# A nanobody against a TetR family transcriptional regulator

The target, a TetR family transcriptional regulator from Alphaproteobacteria: MHPGRRKRTLMTDQSVTKRTPTMTEASPRRRRKEARPAEVLEAALETFARKGFSATRMDDVAARAGIAKGTIYLYYPSKEALFEAVVREYLVENIARAEAALAHPAPTHAERLRRAVGIMGQVILDPRRAALPKLVLADGGMFPEIARFYRREVVGRGLGLLAGIVRAGIAAGEFRPVDPEAAVRLFVSPILITALWQITFSPVEEHSMPPETLLALHADLFLRGLCVSPPEGDR

The starting nanobody, numbered sequentially along its chain: QVQLQESGGGLVQAGGSLRLSCAVSGITVSKAFMYWYRQAPGKQRELVAIIDWANYTYYADSAKGRFTISRDNTKNTVYLQMDNLKPEDTAVYYCNAFFNFDDYWGQGTQVTVSS

Folding the sequences together gives this model.
Amino acid sequence: MHPGRRKRTLMTDQSVTKRTPTMTEASPRRRRKEARPAEVLEAALETFARKGFSATRMDDVAARAGIAKGTIYLYYPSKEALFEAVVREYLVENIARAEAALAHPAPTHAERLRRAVGIMGQVILDPRRAALPKLVLADGGMFPEIARFYRREVVGRGLGLLAGIVRAGIAAGEFRPVDPEAAVRLFVSPILITALWQITFSPVEEHSMPPETLLALHADLFLRGLCVSPPEGDR
Amino acid sequence: QVQLQESGGGLVQAGGSLRLSCAVSGITVSKAFMYWYRQAPGKQRELVAIIDWANYTYYADSAKGRFTISRDNTKNTVYLQMDNLKPEDTAVYYCNAFFNFDDYWGQGTQVTVSS
Repeated sequence: MHPGRRKRTLMTDQSVTKRTPTMTEASPRRRRKEARPAEVLEAALETFARKGFSATRMDDVAARAGIAKGTIYLYYPSKEALFEAVVREYLVENIARAEAALAHPAPTHAERLRRAVGIMGQVILDPRRAALPKLVLADGGMFPEIARFYRREVVGRGLGLLAGIVRAGIAAGEFRPVDPEAAVRLFVSPILITALWQITFSPVEEHSMPPETLLALHADLFLRGLCVSPPEGDR
Repeated sequence: QVQLQESGGGLVQAGGSLRLSCAVSGITVSKAFMYWYRQAPGKQRELVAIIDWANYTYYADSAKGRFTISRDNTKNTVYLQMDNLKPEDTAVYYCNAFFNFDDYWGQGTQVTVSS
């Protein structure tokens, strides 16, 4: 194990400094592309989480961000484009960071998967972020463009990363020869359901199971089934 | 601001014991991956032990059976109990936390084992 890379977390946006729009940027039109002020994306995430994709209007997001109705269209030509920008900011960037974090040497491939569970929990157990997969599952059938985007950029990249770890563990003789794509779908499903449970059922439960308890049990059961020998370490 | 502060190092005779402590502020140790590393003069830094968010522990071969990692969540502190120490355990010991995509390191504490 080597000294890890230090990375700034995207999830610590509680202290984001409020900034006036850099409005002297009546930017030349050819250079306004990709401008995504943090305040607009935060307002969009909160509005999508509260109203869902279908019921969200661009004007709602503009109002919440404190900008004029027409101004939002200078940055995002549609609700779909705005949703994609939110997903890139709050989920896709975390996948790229997770890839870097998981590339560092680990004593075992099982340990690398344990790190992956911890990372996924830190990302998706944030209720604001958990709203995004909930939203795609609810509205993706009516809005196939957002489903295709999410399937490609979030699901495909995340499963691909994990499948690579499973393949390496099989090649090293650490993991049983199983289909890596199937294994990683089984691996992520309880983590996703835990996040959805937290934002859907836990608020109406008198006593909720801590999500960390479920993730710990999931990691234990899954790795005992995947490893050729029981995972090393003390429980 | 995240800070890790090691303590408990020192000089000990072979066969002796030491308990290292890592007091952590700014993150919660029960939600992080916590590591002990060591670096002897002229050598590369090497992993000694892990305790993670699920209480899973791992020990390098050189530490197995002699060292025990643990944590006290109420004090937000991680420990390394080192028993039956040998001169080859002489090193600077570093606490490391991985949380939310970032690594945080303590300053290190010297452990010296004399024969």

All structures and binding effects described here came from computational prediction, not from measurement.

## Contacts across the CDR loops

Following N55K/Y56P/D102F, the target was predicted to be bound far more weakly than by the template, meaning the best design so far, here the starting nanobody. The variant could not be placed on the target with confidence, so only the old contacts offered clues. In the binder's CDR2, N55 had only grazed target D234, but Y56 had rested against target R114, E232 and G233 and hydrogen bonded to the E232 backbone. In CDR3, D102 had formed a salt bridge with target R97. Proline restricts the backbone and phenylalanine cannot pair with a charge, so either could have been costly, but the three swaps could not be judged separately.

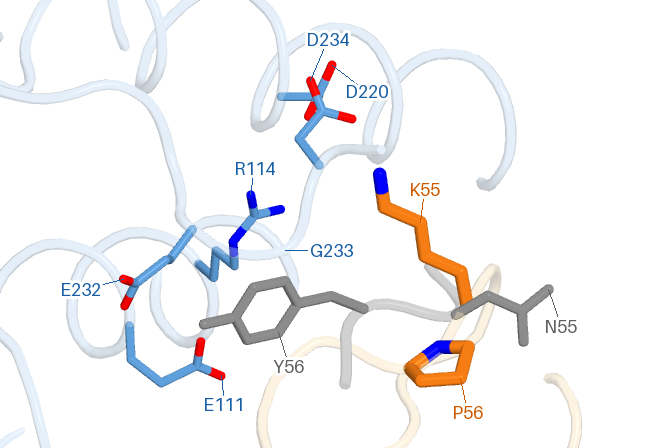
Y56P and N55K near target E111, R114, E232 and D234, with old side chains in gray, new ones in orange and target residues in blue. The close-ups each come from a single predicted structure, whose polar contacts are dashed; only those that persist from model to model count as bonds in the text.

Between F33R/Y56M/F101S and the template, the predicted advantage lay heavily with the template. This design also lacked a reliable pose. It replaced three of the binder's aromatic rings at once: Y56, F33 of CDR1, which had lain against target R114, R115 and G118, and F101 of CDR3, which had covered target N94, R97, A98, I119 and V123. An arginine facing two target arginines invites repulsion, and serine offers little nonpolar surface. Both were plausible causes, though neither was tested alone.

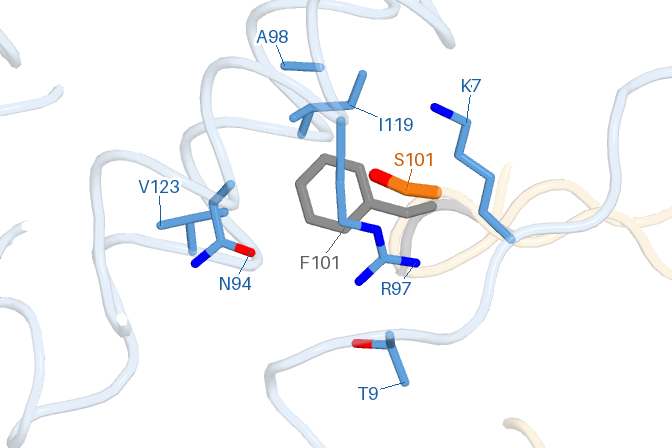
F101S, with the variant laid onto the earlier design's pose, among target N94, R97, A98, I119 and V123.

The swap D52E, within the binder's CDR2, strongly disfavored binding in the prediction. Binder D52 already sat close to the like charge of target E111. Glutamate keeps that charge and reaches one carbon farther, so it may have worsened the repulsion or crowded its neighbors. With no dependable pose for the variant, this remained an inference. Even a chemically conservative swap could evidently have a large effect. The template was kept.

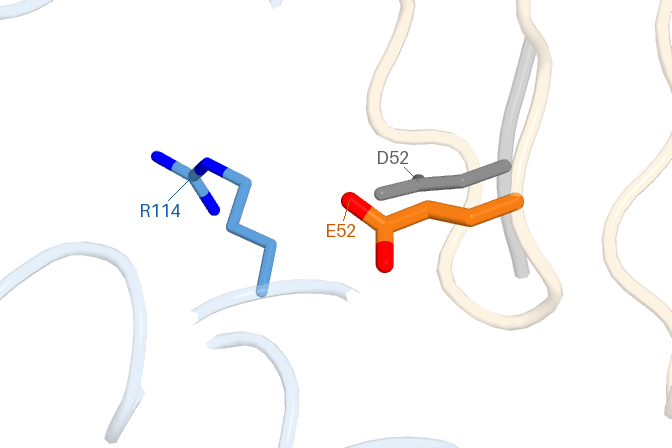
D52E beside target R114.

In the T57S/F98T/F101G variant, the binder's predicted hold on the target was much weaker, and no trustworthy pose emerged. Binder T57 had only skimmed target E232, G233 and D234. The two CDR3 phenylalanines had done more: F98 lay against target A101, R115 and I119, and F101 covered the adjoining patch, also reaching I119. Threonine and glycine would leave much of that helical surface uncovered. This was the likeliest explanation, although the loss could not be assigned to one position.

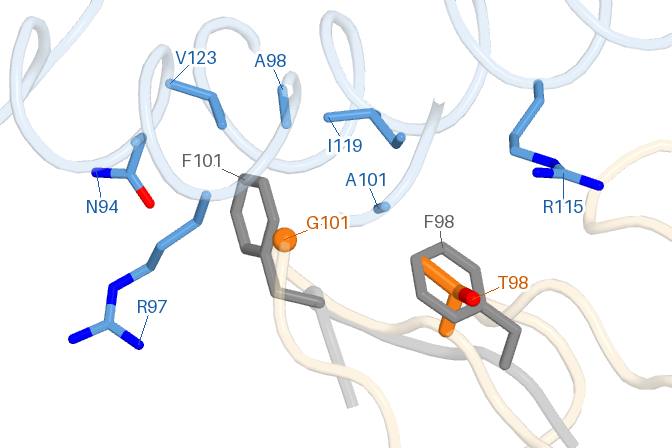
F101G and F98T facing target R97, A98, A101, R115 and I119.

## The binder's side of E111, R114 and R115

Next came I50E, which lowered the predicted affinity relative to the template. In CDR2, binder I50 had nestled against target P107 and E111. The glutamate instead formed a salt bridge with target R115, and the pose shifted. Binder Y56 gained a hydrogen bond to target D220, but three other contacts disappeared: binder F33 with target R114, the hydrogen bond from binder Y35 to target R115, and framework L47 with target P107. The new charge pair apparently did not repay the disturbance to the surrounding fit.

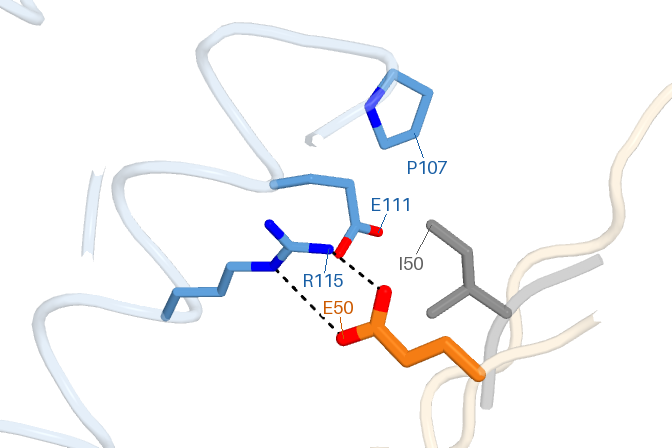
I50E with target P107, E111 and R115.

When binding was modelled for Y56H, the result was a gain over the template. The binder's tyrosine had reached toward target E232 and G233, at the end of the chain. Histidine gave up those contacts, stayed against target R114, and hydrogen bonded to both E111 and R114. Binder Y58 also settled against E111, and the close approach of like charges between binder D52 and E111 disappeared. Histidine's compact ring can both donate and accept hydrogen bonds, which probably suited a spot where an acidic and a basic side chain lay together. This design became the template.

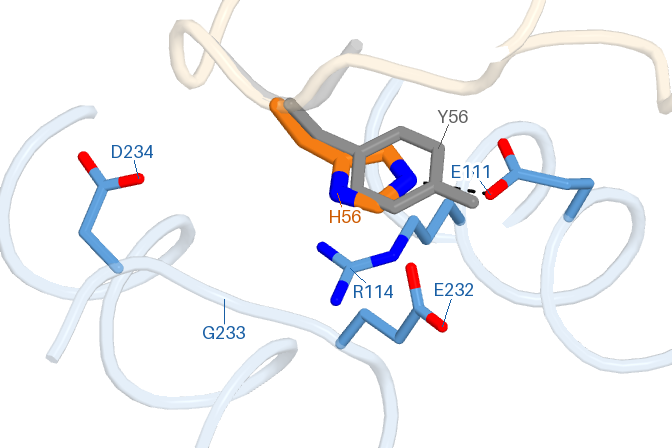
Y56H among target E111, R114, E232, G233 and D234.

With Y35N added, the target was expected to be bound less well than by the new template. Y35, in the binder's CDR1, had hydrogen bonded to target R115, whereas asparagine made no consistent contact with the target. Asparagine can form hydrogen bonds too, but was presumably too short to span the gap. A new hydrogen bond from binder H56 to target D234 did not make up the difference, and Y35 stayed.

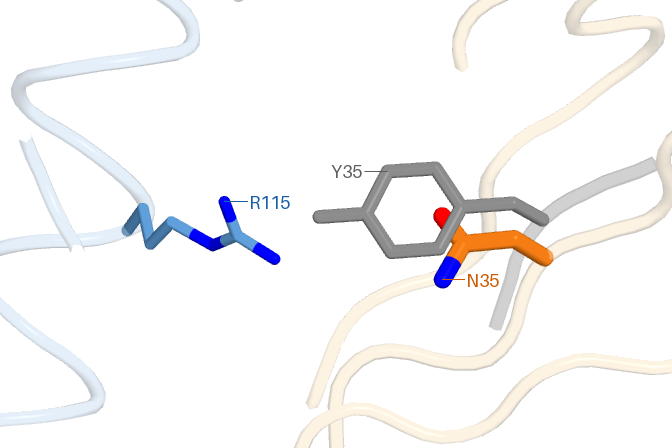
Y35N opposite target R115.

The computed comparison of W53R with the template went to the template by a wide margin. In CDR2, binder W53 had spread across target V117, G118, E212, L215 and A216, a mostly nonpolar patch on two helices. The arginine variant had no credible pose. Although arginine might in principle pair with E212, its flexible, charged side chain was probably a poor replacement for a broad ring on this surface.

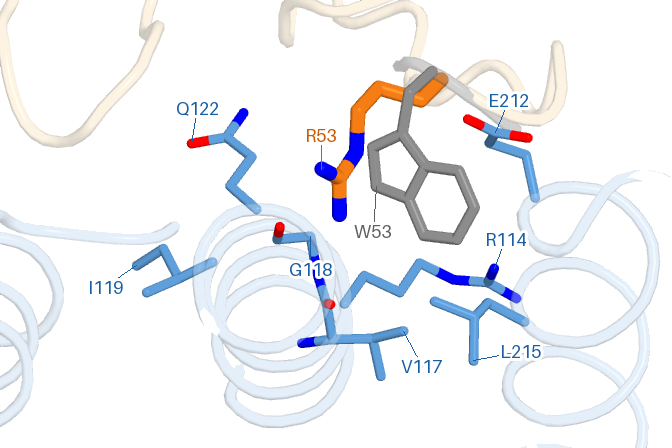
W53R, with the variant laid onto the earlier design's pose, near target V117, G118, E212 and L215.

## CDR3 and position 58

Together, the swaps Y58F/F99L/F101M favored binding to the target in the prediction. In CDR2, F58 kept the tyrosine's contacts with target P107 and E111 and added T108, while binder H56 now also leaned against E111. In CDR3, F99 had rested on target Q122, which L99 hardly reached. M101 retained target N94, R97, A98 and I119, and exchanged V123 for A101.

Unlike the serine and glycine tried earlier, methionine preserved a sizeable nonpolar side chain at binder position 101, so a ring did not appear essential there. No single swap could be credited with the gain, and all three were carried into the template.

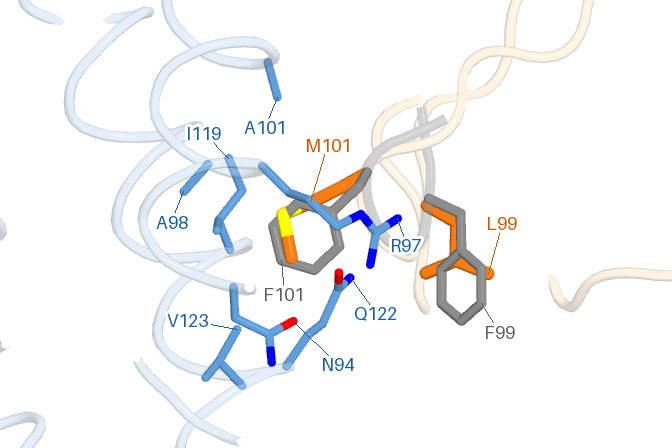
F101M and F99L near target N94, R97, A98, A101, I119 and Q122.

The D103W variant was predicted to hold the target more strongly than the template did. D103, in the binder's CDR3, had formed a salt bridge with target R115. Tryptophan gave that up but lay against both R115 and target H104, and hydrogen bonded to H104. Two contacts lapsed elsewhere: the packing of binder H56 on target E111, and that of binder M101 on target A101. An exposed salt bridge competes with water and often contributes little, whereas an indole can cover an arginine and still donate a hydrogen bond. That trade plausibly explained the gain, and D103W joined the template.

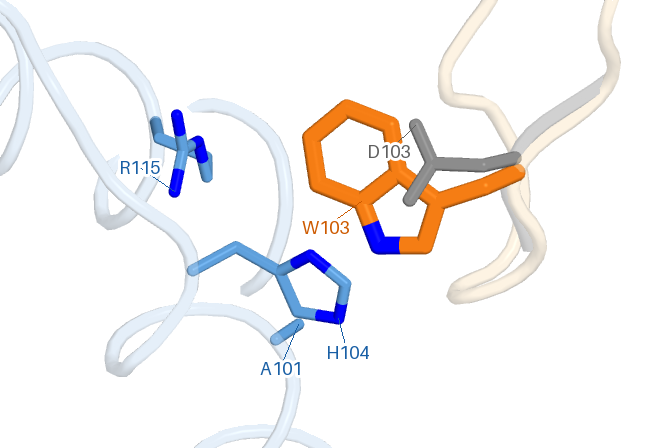
D103W with target A101, H104 and R115.

## The aromatic residues of CDR1 and CDR2

With W53Y, the computed affinity fell below that of the template. Binder W53 had covered target V117, G118, L215 and A216. Tyrosine kept only G118 of these and lay against the charged E212, although binder H56 regained its packing on target E111. The ring had thus left most of the nonpolar patch, perhaps because its hydroxyl preferred more polar surroundings. The template kept its tryptophan.

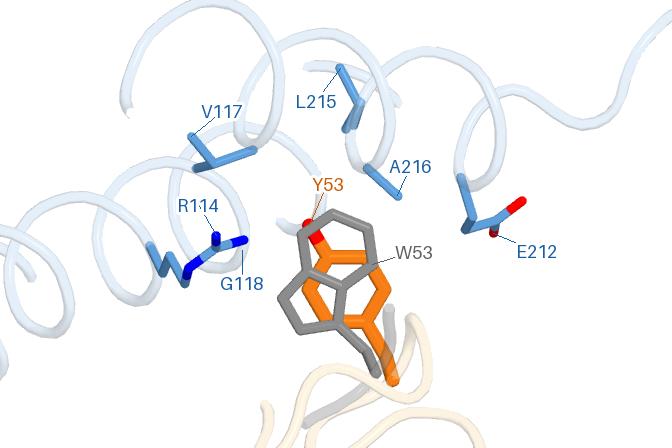
W53Y near target V117, G118, E212, L215 and A216.

Modelling the binding of T57W/F58E/D102Y showed a large loss relative to the template, with no well-defined pose. Binder T57 had only brushed target E232 and G233, and by this stage binder D102 had little contact with target R97. Binder F58, however, had sat against target P107, T108 and E111. Glutamate there removed a ring and introduced a negative charge near E111, making it a natural suspect. The bulky newcomers at positions 57 and 102 could also have contributed.

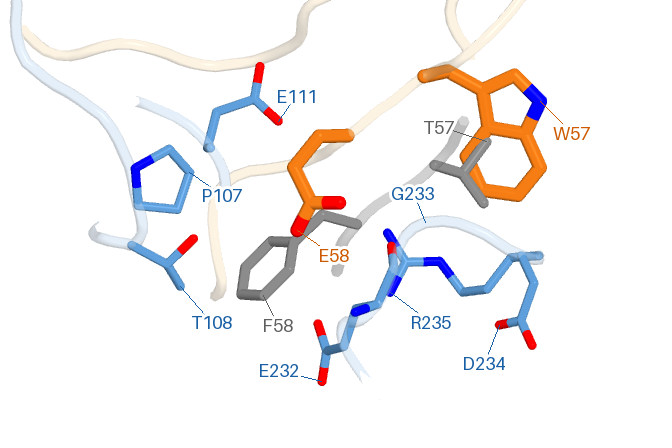
F58E and T57W near target P107, T108, E111, E232 and G233.

After F33M/D52N/D102E, the target was predicted to be bound far less well than by the template, and the variant's position on it was uncertain. Binder D52 had been only marginally in contact with target R114, like binder D102 with target R97. Binder F33 had lain across target R114, R115 and G118, where methionine may have been a poor substitute for a flat ring. Yet D52E had already shown position 52 to be sensitive, so F33M could not take the blame alone.

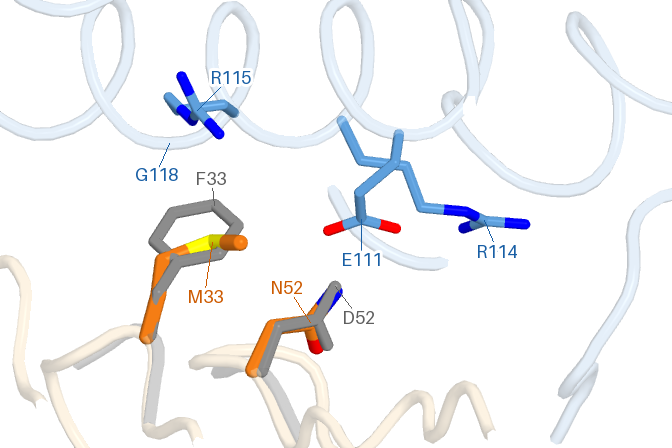
F33M and D52N facing target E111, R114, R115 and G118.

Set against the template, F33Y came off worse in predicted binding. The binder's tyrosine kept all of the phenylalanine's packing on target R114, R115 and G118, and added hydrogen bonds to the backbone of R114 and G118. Binder H56 gained packing on target E111 while binder I50 lost it. These contacts did not clearly explain the loss. One possibility was that stripping water from the hydroxyl cost more than its new bonds returned. F33 was retained.

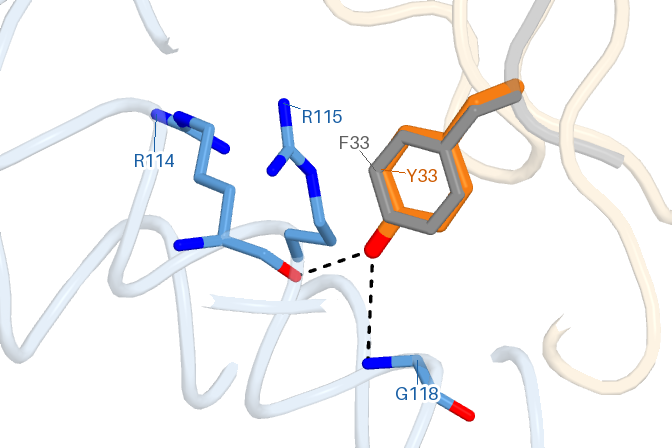
F33Y against target R114, R115 and G118.

In the binder's CDR2, W53F had a roughly neutral influence on predicted binding. Phenylalanine kept target G118 and L215 but lost V117 and A216, while binder L99 came to rest on target Q122. A smaller ring therefore seemed sufficient here. Since tyrosine and arginine had both fared worse than tryptophan, nonpolar character probably mattered more than sheer size. The tie left W53 in the template.

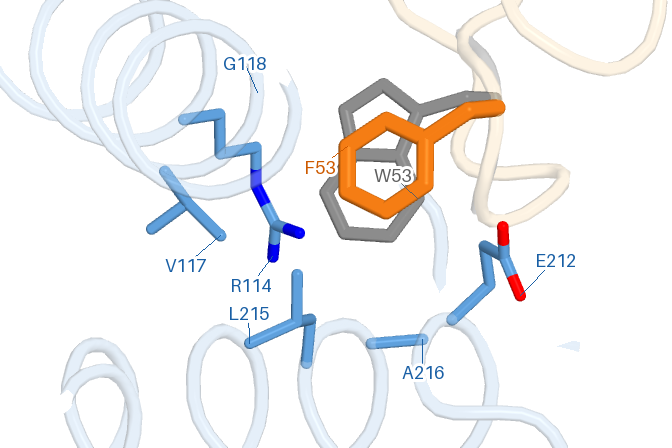
W53F near target V117, G118, L215 and A216.

## The assembled interface

The best design overall carried Y56H/Y58F/F99L/F101M/D103W. It was predicted to bind far better than the starting nanobody, and its interface was modelled with confidence.

Its sequence: QVQLQESGGGLVQAGGSLRLSCAVSGITVSKAFMYWYRQAPGKQRELVAIIDWANHTFYADSAKGRFTISRDNTKNTVYLQMDNLKPEDTAVYYCNAFLNMDWYWGQGTQVTVSS

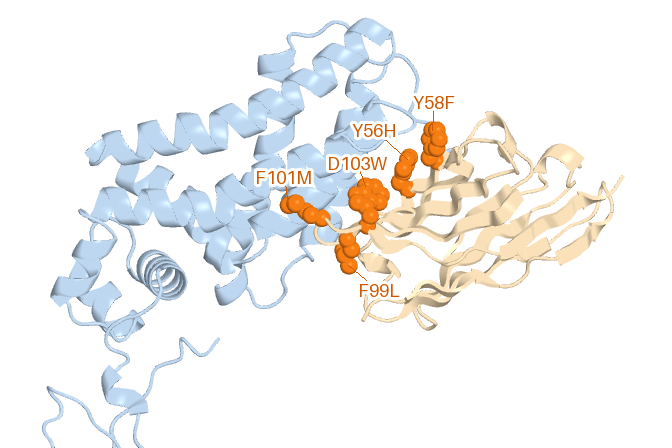
The whole final complex, with the target in pale blue, the binder in pale orange and the side chains that differ from the start as orange spheres.

The predictions favored broad nonpolar coverage of the target's helices, with a few well-placed hydrogen bonds. At the center, binder position 33 did best with phenylalanine against target R114, R115 and G118. Position 53 suited tryptophan or phenylalanine over target G118 and L215. Position 56 favored histidine, bonding to target E111 and R114, and position 103 favored tryptophan against target H104 and R115. Tyrosine was preferred to asparagine at position 35, although its bond to R115 was not among the final design's main contacts.

Around these, binder L47, I50 and F58 covered target P107, while F98 and M101 covered target I119 and its neighbors. Sizeable nonpolar side chains appeared to suit both patches, though of these positions only 50 was tested alone. The binder's N100 backbone bonded to target R97 and Q122, and framework K64 paired with target E232.

The predictions argued against glutamate at binder positions 50 and 52, arginine at 53, and an added ring hydroxyl at 33 or 53. Less certainly, because other swaps came with them, they argued against glutamate at 58, small side chains at 98 and 101, and losing the ring at 33 or 56. On this target, they favored a new salt bridge or hydrogen bond only where it suited the surrounding fit.